User: How can a small helical protein grip a surface where greasy side chains lie among charged and polar ones? Burying the first is favorable, while stripping water from the others has a cost. My target is a response regulator receiver domain-containing protein from Chitinophaga.

Target sequence: MDPALYSGRFQQISSKNVLVIDSDVVFGQAFKSALERVHFSVNLQQDADSALQLLHHHNYDLIILDSFWDPTSVEELVASIRNRCSAPIIVYATAGIGEIANKCRKAGAAAYLVKNSKDIPSLLVKIIALTSTQVEHRV

Starting minibinder, 73 residues: NNSNSSDEEREMKILLLIAIIEIIAGQIASLSIKAKRFYKQGNYKKAKETVEEIIEEIKDLIKYIEELLKALQ

The predicted pose of the binder on its target:
């Protein structure tokens, strides 16, 4: 019997894949490191075009749009991502404007959260919830 | 096996607290770069506002460090 079939069973513990789009390199690297600590596999892209190219060839369980300043470009990016895949999209914005949040949701975002330290626990809970297909199997 | 489930939940709580601390530290580092940029540009009002934001992030950082210490007891 091929030992690789035995090793394949350990892959059922494999981490979920997250795409983070963030032009703020300093924050983005810390954010990636933090998510990896809690067992996510994170690909960090600093620009939208690189991220959209990855979506042609790769599947992700979650997409996070981070540190966006221009509401029009955020909404357009959400729509572009939605046109390429069905993964949940979180917008983690530097400013909260209710109209922009509604436009992002209409374009296909699963959540719109304002970037601040008070909301980081809620962000992490949301990330875990949106990447979980089930709460741990219990018999 | 209830003890294994409880140990896993405690470990996840500790990892989440460490992750939160890392994210806040990243925000502080990013804000520090912005404050320096404003100061060099002569925009002392925005530099001050950015430093005030760092103070609020540090208060939250201290809170989560204290929660982590409690969880490690």

Reply: It needs a matching shape and partners for any polar groups it buries. Every structure and binding effect discussed here is computed, not measured. Replacements always refer to the binder, and the parent sequence is the best design so far.

User: Suppose I introduce L16N/A29E/S30K/E57K. Binder Leu16 rests on target Val38, Ala29 grazes Val26, and Ser30 and Glu57 hydrogen-bond to Asp24 and Ser117. What happens to binding?

Reply: Predicted binding drops sharply, and the mutant has no reliable placement. Losing a hydrophobic contact and altering two hydrogen-bonding residues could each contribute.

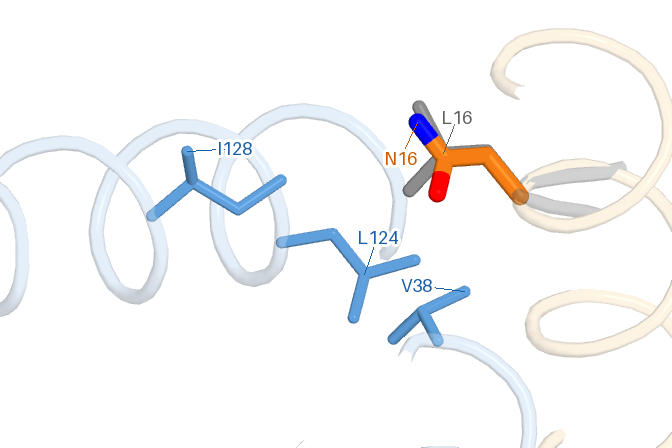
L16N on the earlier pose near target Val38, Leu124 and Ile128, with the old side chain gray, the new orange and the target blue. In every panel, a dashed line is a polar contact in that particular model; the text counts only contacts that most of the models share.

User: Binder Ile24 contacts target Ser117, and Tyr64 lies on Pro121. How does I24T/Y64E stack up against the parent sequence?

Reply: Roughly level in the predictions, so the parent stays. Thr24 brushes target Ile120 and Glu64 has no lasting partner, suggesting that the tyrosine's contact is dispensable.

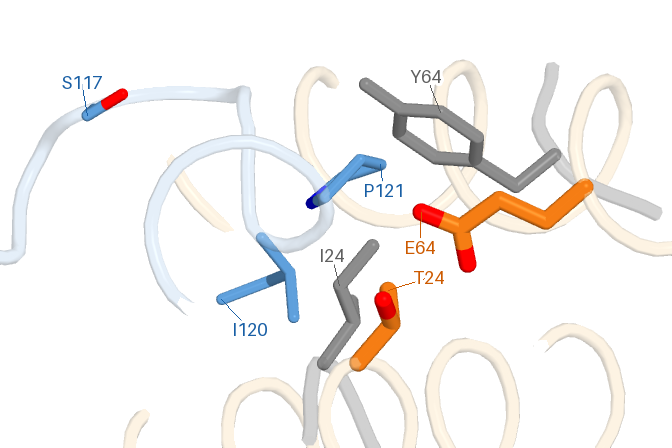
I24T/Y64E beside target Ser117, Ile120 and Pro121.

User: L16F/S30F/I33L/E57R alters the contacts with target Val38, Asp24, Val26 and Ser117, respectively. Which is predicted to bind more tightly, mutant or parent?

Reply: The parent, by a wide predicted margin. The phenylalanines reach target Leu124 and Thr94, but Leu33 loses contact, the Asp24 hydrogen bond disappears, and Arg57 approaches target Lys118, which probably repels it.

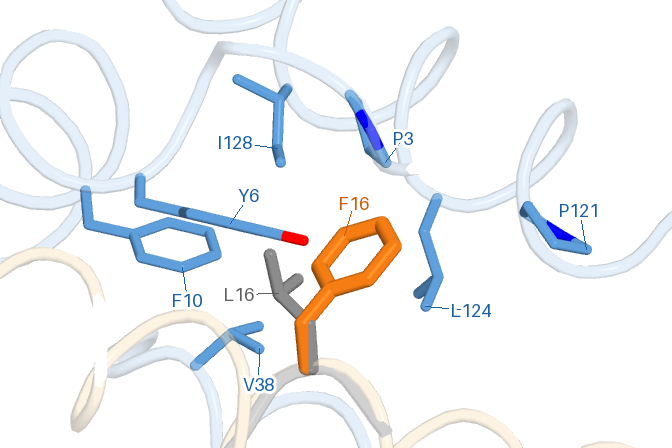
L16F, with the old binder on the new pose, near target Val38, Leu124 and Ile128.

User: Binder Met12 skims target His39, and Ser30 bonds to Asp24. Is M12H/S30H harmful or helpful?

Reply: Very harmful, as modelled. His12 meets target Tyr6 and Phe10, while His30 keeps the Asp24 bond and adds Phe68. These contacts don't explain the loss.

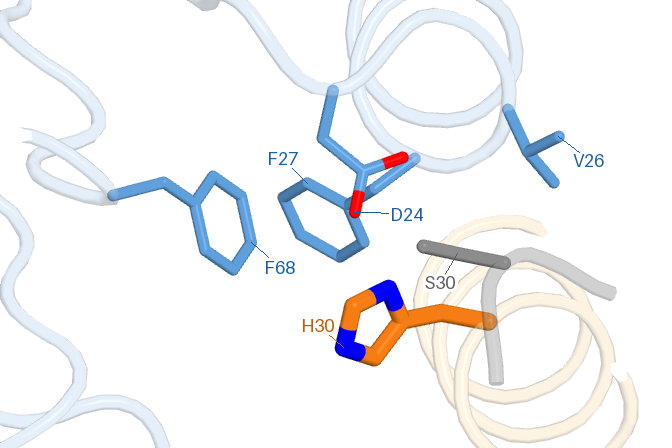
S30H among target Asp24, Val26, Phe27 and Phe68.

User: Is L16V/I24R better, worse or the same? Those binder positions touch target Val38 and Ser117.

Reply: Much worse, by prediction. Arg24 bonds to the target's Ser117 backbone, but Val16 only grazes Val38, Leu124 and Ile128. Valine may be too short here, or arginine too bulky.

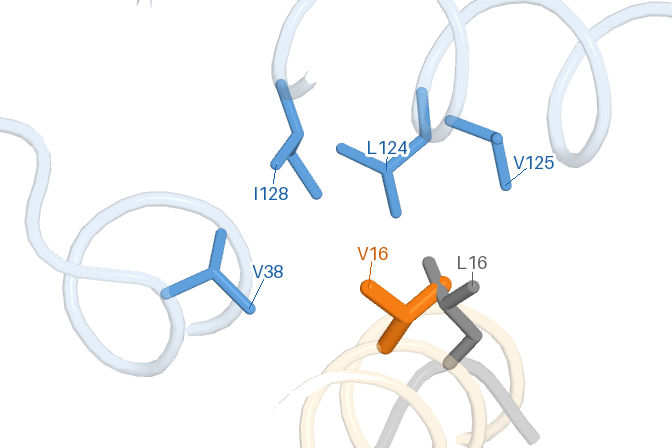
L16V facing target Val38, Leu124 and Ile128.

User: Does L16F/A19E/S30P/D60Q hurt binding? The original residues meet target Val38, Ala34, Asp24 and Ser117, in that order.

Reply: Yes, predicted binding suffers badly, and no dependable complex emerges. Proline may distort the binder's first helix, and glutamate may not fit where alanine sat.

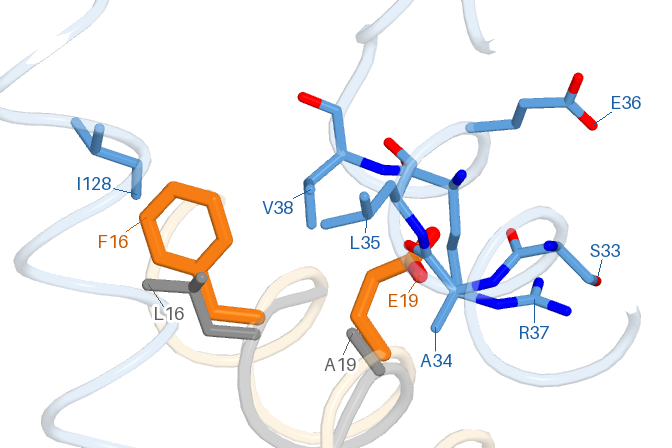
L16F/A19E on the earlier pose near target Ala34, Arg37 and Val38.

User: Next is L16I/I20L/I23V/G26M. Binder Leu16 touches target Val38; Ile20 touches Ile120 and Leu124; Ile23 touches Phe27, Phe31, Ala34 and Ile120; and Gly26 skims Val26, Phe27 and Ala30. What happens?

Reply: Computed binding falls steeply, leaving the pose uncertain. All the new side chains are hydrophobic, so shape probably matters, with methionine perhaps crowding the space glycine left.

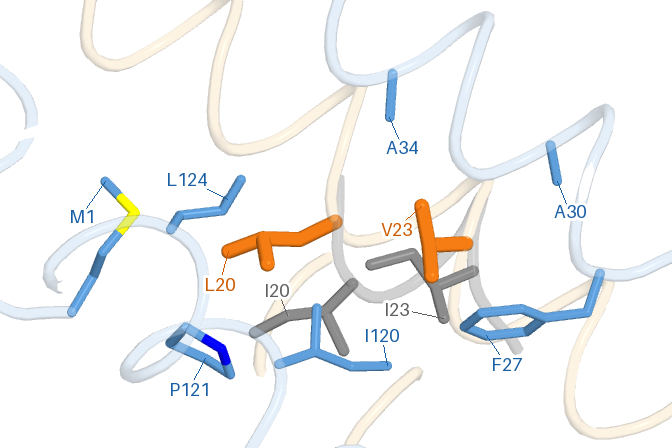
I23V/I20L near target Phe27, Ala34, Ile120 and Leu124.

User: How does M12R/E57A compare? Binder Met12 has only its light contact with target His39, while Glu57 bonds to Ser117.

Reply: It is predicted to be ahead and becomes the parent sequence. Arg12 lies against target Tyr6 and bonds to its backbone. Ala57 hardly reaches Ser117, but binder Asp60 gains a backbone bond to target Lys118. Either replacement could be responsible.

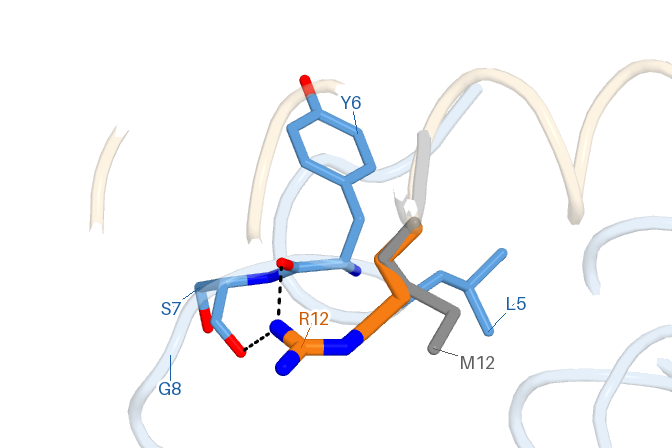
M12R, with the old binder on the new pose, beside target Leu5, Tyr6 and Ser7.

User: Binder Leu16 now contacts target Met1, Leu5, Tyr6 and Val38, and Ala19 still faces Ala34. Which is expected to bind more tightly, L16V/A19K or the parent?

Reply: The predictions strongly favor the parent and cannot place the mutant confidently. Lysine may overfill the gap at target Ala34, though L16V also appeared in an earlier large loss.

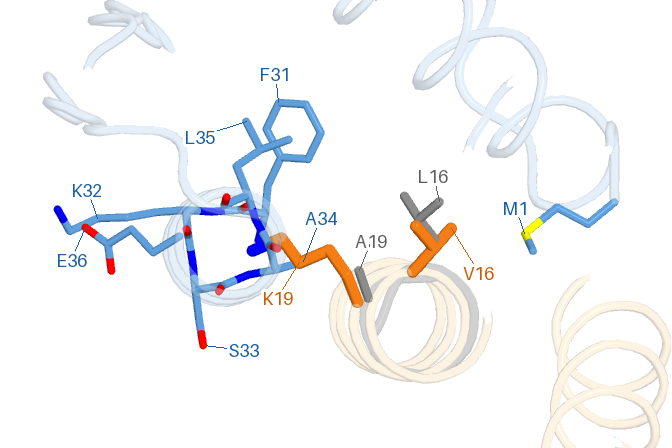
L16V/A19K on the earlier pose near target Met1, Ser33 and Ala34.

User: Is L16K/E22I/Q27L/Y64I helpful or harmful? Besides Leu16's contacts, binder Glu22 bonds to target Ser33 and pairs with Arg37, Gln27 touches Phe27 and bonds to the Ser117 backbone, and Tyr64 covers Pro121.

Reply: Neither; it is computed to be about neutral and isn't kept. Lys16 shifts to target Leu124 and Ile128, Ile22 meets Ala30, Ala34 and Arg37, and Leu27 spans Phe27 and Lys115 through Ser117. Ile64 just brushes Pro121. New packing may offset the lost polar bonds.

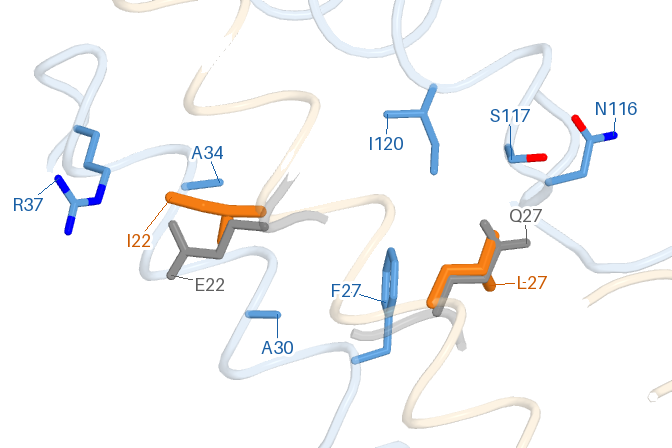
Q27L/E22I near target Phe27, Ala34, Arg37 and Ser117.

User: Is R12E/L16A/I18L/A29V better, worse or the same? Binder Arg12 and Leu16 share target Tyr6, Ile18 leans on Arg37, and Ala29 grazes Val26.

Reply: Worse, in the model. Glu12 moves to target Gly8 and Phe10, Ala16 keeps only Tyr6, and Leu18 loosens from Arg37. Val29's closer contact with Val26 apparently cannot compensate.

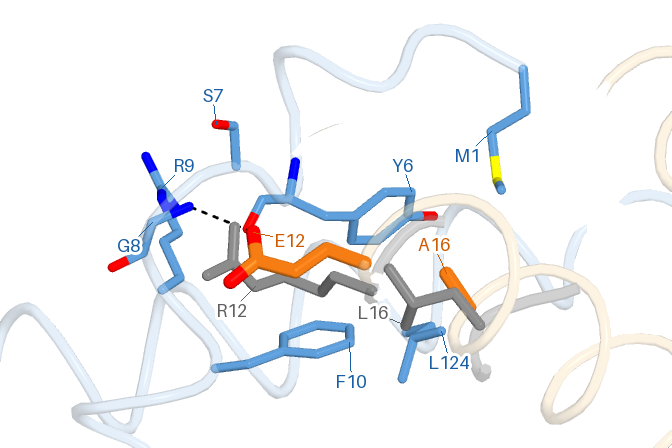
L16A/R12E near target Tyr6, Gly8 and Phe10.

User: Binder Ile20 sits against target Met1, Ile120 and Leu124, and Ser30 bonds to Asp24. Does I20R/S30D hurt?

Reply: Yes, severely by prediction, with no trustworthy pose. Arginine would bring charge into a hydrophobic patch, and aspartate would face the target's like-charged Asp24. Either might be enough.

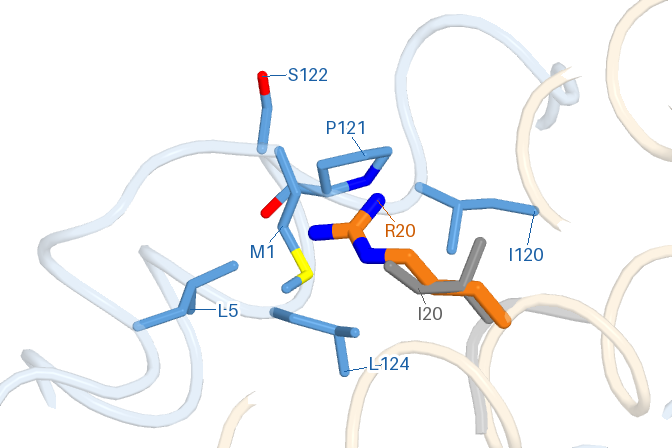
I20R on the earlier pose near target Met1, Ile120 and Leu124.

User: What happens with L17S/I20M/Q27V/Y64L? Binder Leu17 and Ile20 both touch target Met1, Gln27 meets Phe27 and Ser117, and Tyr64 meets Pro121.

Reply: Expected binding decreases greatly. Ser17 and Leu64 lack steady partners, and Val27 retains only target Phe27. Met20 contacts Ile120, Pro121 and Leu124 but not Met1. The loss may reflect several contacts thinning together.

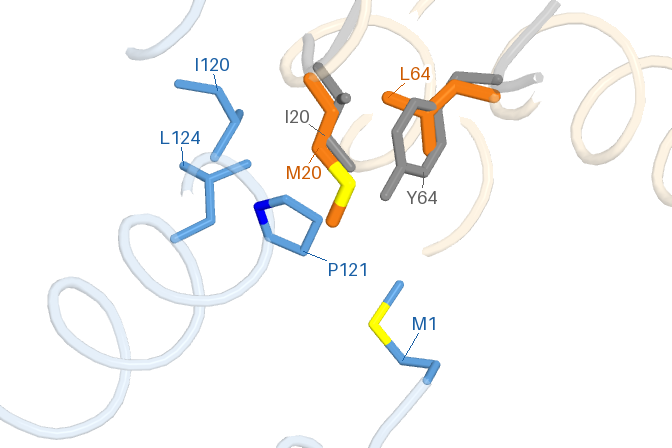
I20M/Y64L beside target Met1, Ile120, Pro121 and Leu124.

User: Binder Ile24 touches target Ser117 and Ile120, while Ala29 is just within reach of Val26. Where does I24V/A29K stand?

Reply: About level in predicted binding, so nothing carries forward. Val24 keeps both contacts and Lys29 rests on target Val26. Like threonine earlier, a small branched residue seems sufficient at binder position 24.

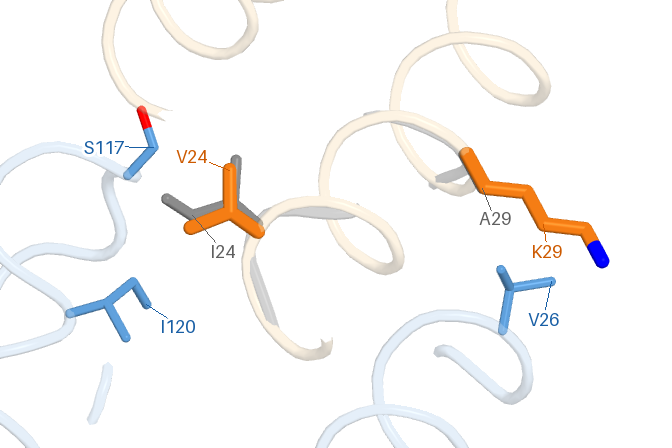
I24V/A29K near target Val26, Ser117 and Ile120.

User: Which is predicted to bind more tightly, K13L/E22I/Y64Q/E67I or the parent? Binder Lys13 contacts target Met1 and Tyr6, Glu22 holds Ser33 and Arg37, Tyr64 covers Pro121, and Glu67 skims Met1.

Reply: Neither; the predictions look equivalent, and the parent remains. Leu13 and Ile67 find no stable partner, and Gln64 grazes target Pro121. Ile22 again meets Ala30, Ala34 and Arg37, suggesting that packing can substitute for the salt bridge.

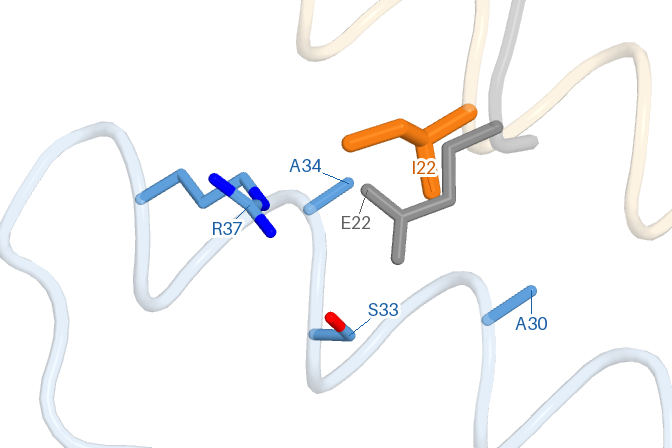
E22I against target Ala30, Ser33, Ala34 and Arg37.

User: Is K13F/I18Y/I23M/A57F harmful or helpful? Binder Lys13 touches target Met1 and Tyr6, Ile18 touches Arg37, Ile23 nestles by Phe27 and Phe31, and Ala57 grazes Ser117.

Reply: Harmful, as computed. Phe13 keeps only target Met1, Tyr18 stays on Arg37, Met23 adds Leu124, and Phe57 reaches Asn116 and Ser117. Binder Leu16, Leu17 and Ile24 each lose a contact, so the added bulk may disturb the overall fit.

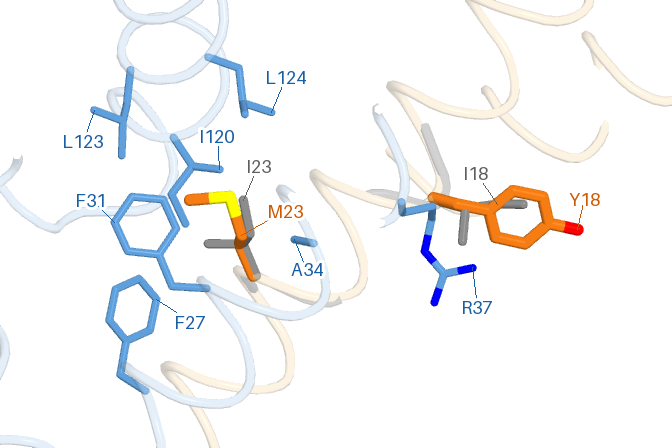
I23M/I18Y near target Phe27, Phe31, Arg37 and Leu124.

User: Is S5L/K13R/I18Q/Q27L better, worse or the same? Binder Ser5 has no regular partner, Lys13 meets target Met1 and Tyr6, Ile18 meets Arg37, and Gln27 meets Phe27 and Ser117.

Reply: Better in the predictions, making it the new parent sequence. Binder Leu5 stays free, while Arg13 and Gln18 preserve the old contacts. Leu27 trades a hydrogen bond for packing along target Phe27 and Lys115 through Ser117, and Arg12 now bonds to target Leu5's backbone. Leucine plausibly suits its aromatic neighbor, but Q27L also appeared in a neutral mutant, so credit remains unassigned.

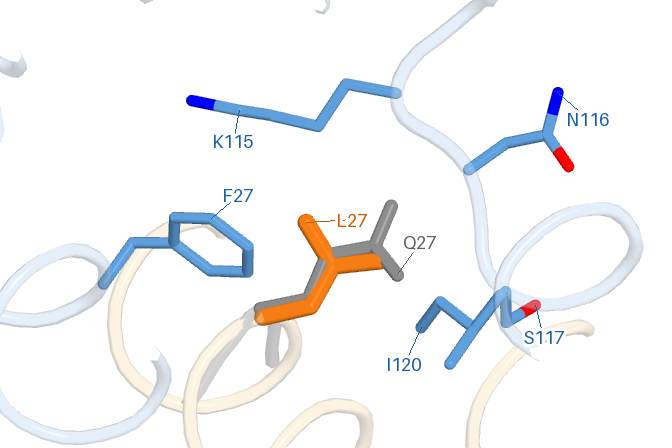
Q27L beside target Phe27, Lys115, Asn116 and Ser117.

User: Does R12K/R13E/L16M/Y64R hurt? Binder Arg12, Arg13 and Leu16 hold the target's N-terminal segment around Tyr6, and Tyr64 rests on Pro121.

Reply: No, modelled binding is essentially unchanged, and the parent stands. Lys12 and Glu13 let go, Met16 turns to target Leu124 and Ile128, and Arg64 skims Lys118 and Pro121. That hydrophobic patch may be an alternative to the N-terminal grip.

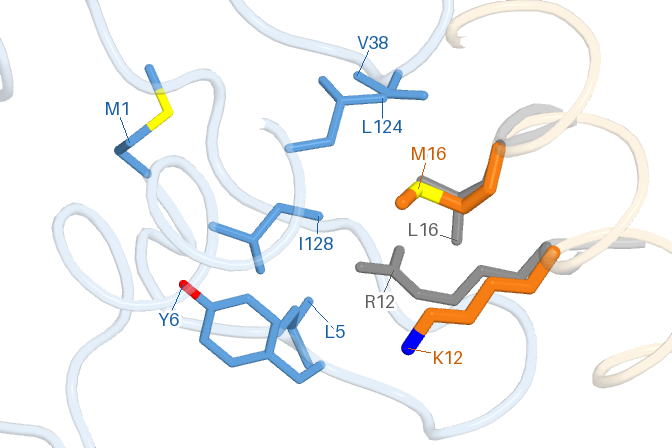
L16M/R12K near target Tyr6, Leu124 and Ile128.

User: Which design comes out best, and what does this target want?

Reply: The design carrying S5L/M12R/K13R/I18Q/Q27L/E57A is predicted to bind far better than the start, with a confidently modelled interface.

Final sequence: NNSNLSDEERERRILLLQAIIEIIAGLIASLSIKAKRFYKQGNYKKAKETVEEIIEAIKDLIKYIEELLKALQ

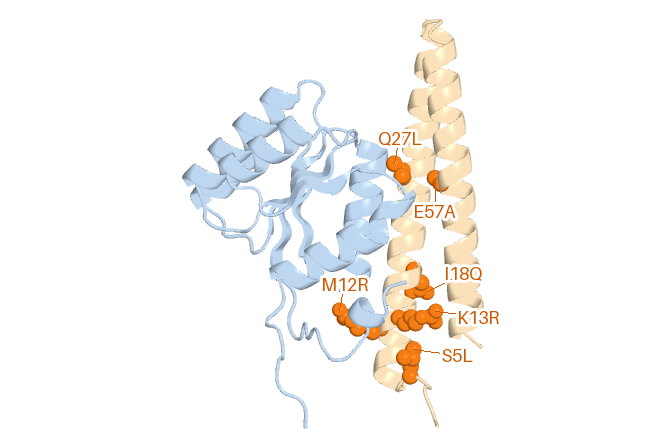
The final complex, with the target pale blue, the binder pale orange and side chains that differ from the start as orange spheres.

The predictions favor a hydrophobic stripe on the binder's first helix: Ala19 against target Ala34, Ile20 against Ile120 and Leu124, Ile23 against Phe27 and Phe31, and Leu27 against Phe27. Binder position 16 suits leucine or a long, flexible residue, and position 24 a modest branched one.

Around that stripe, they favor binder Ser30 by target Asp24, Asp60 by Ser117 and Lys118, a small residue at 57, and arginines at 12 and 13 by Tyr6, although those N-terminal contacts appear replaceable. Binder position 22 accepts glutamate or isoleucine, and 64 is permissive.

They disfavor charge at binder positions 19 and 20, short side chains at 16, positive charge at 57 near target Lys118, and replacing Ile20, Ile23 or Ser30. Every mutant combines replacements, so these preferences remain inferences.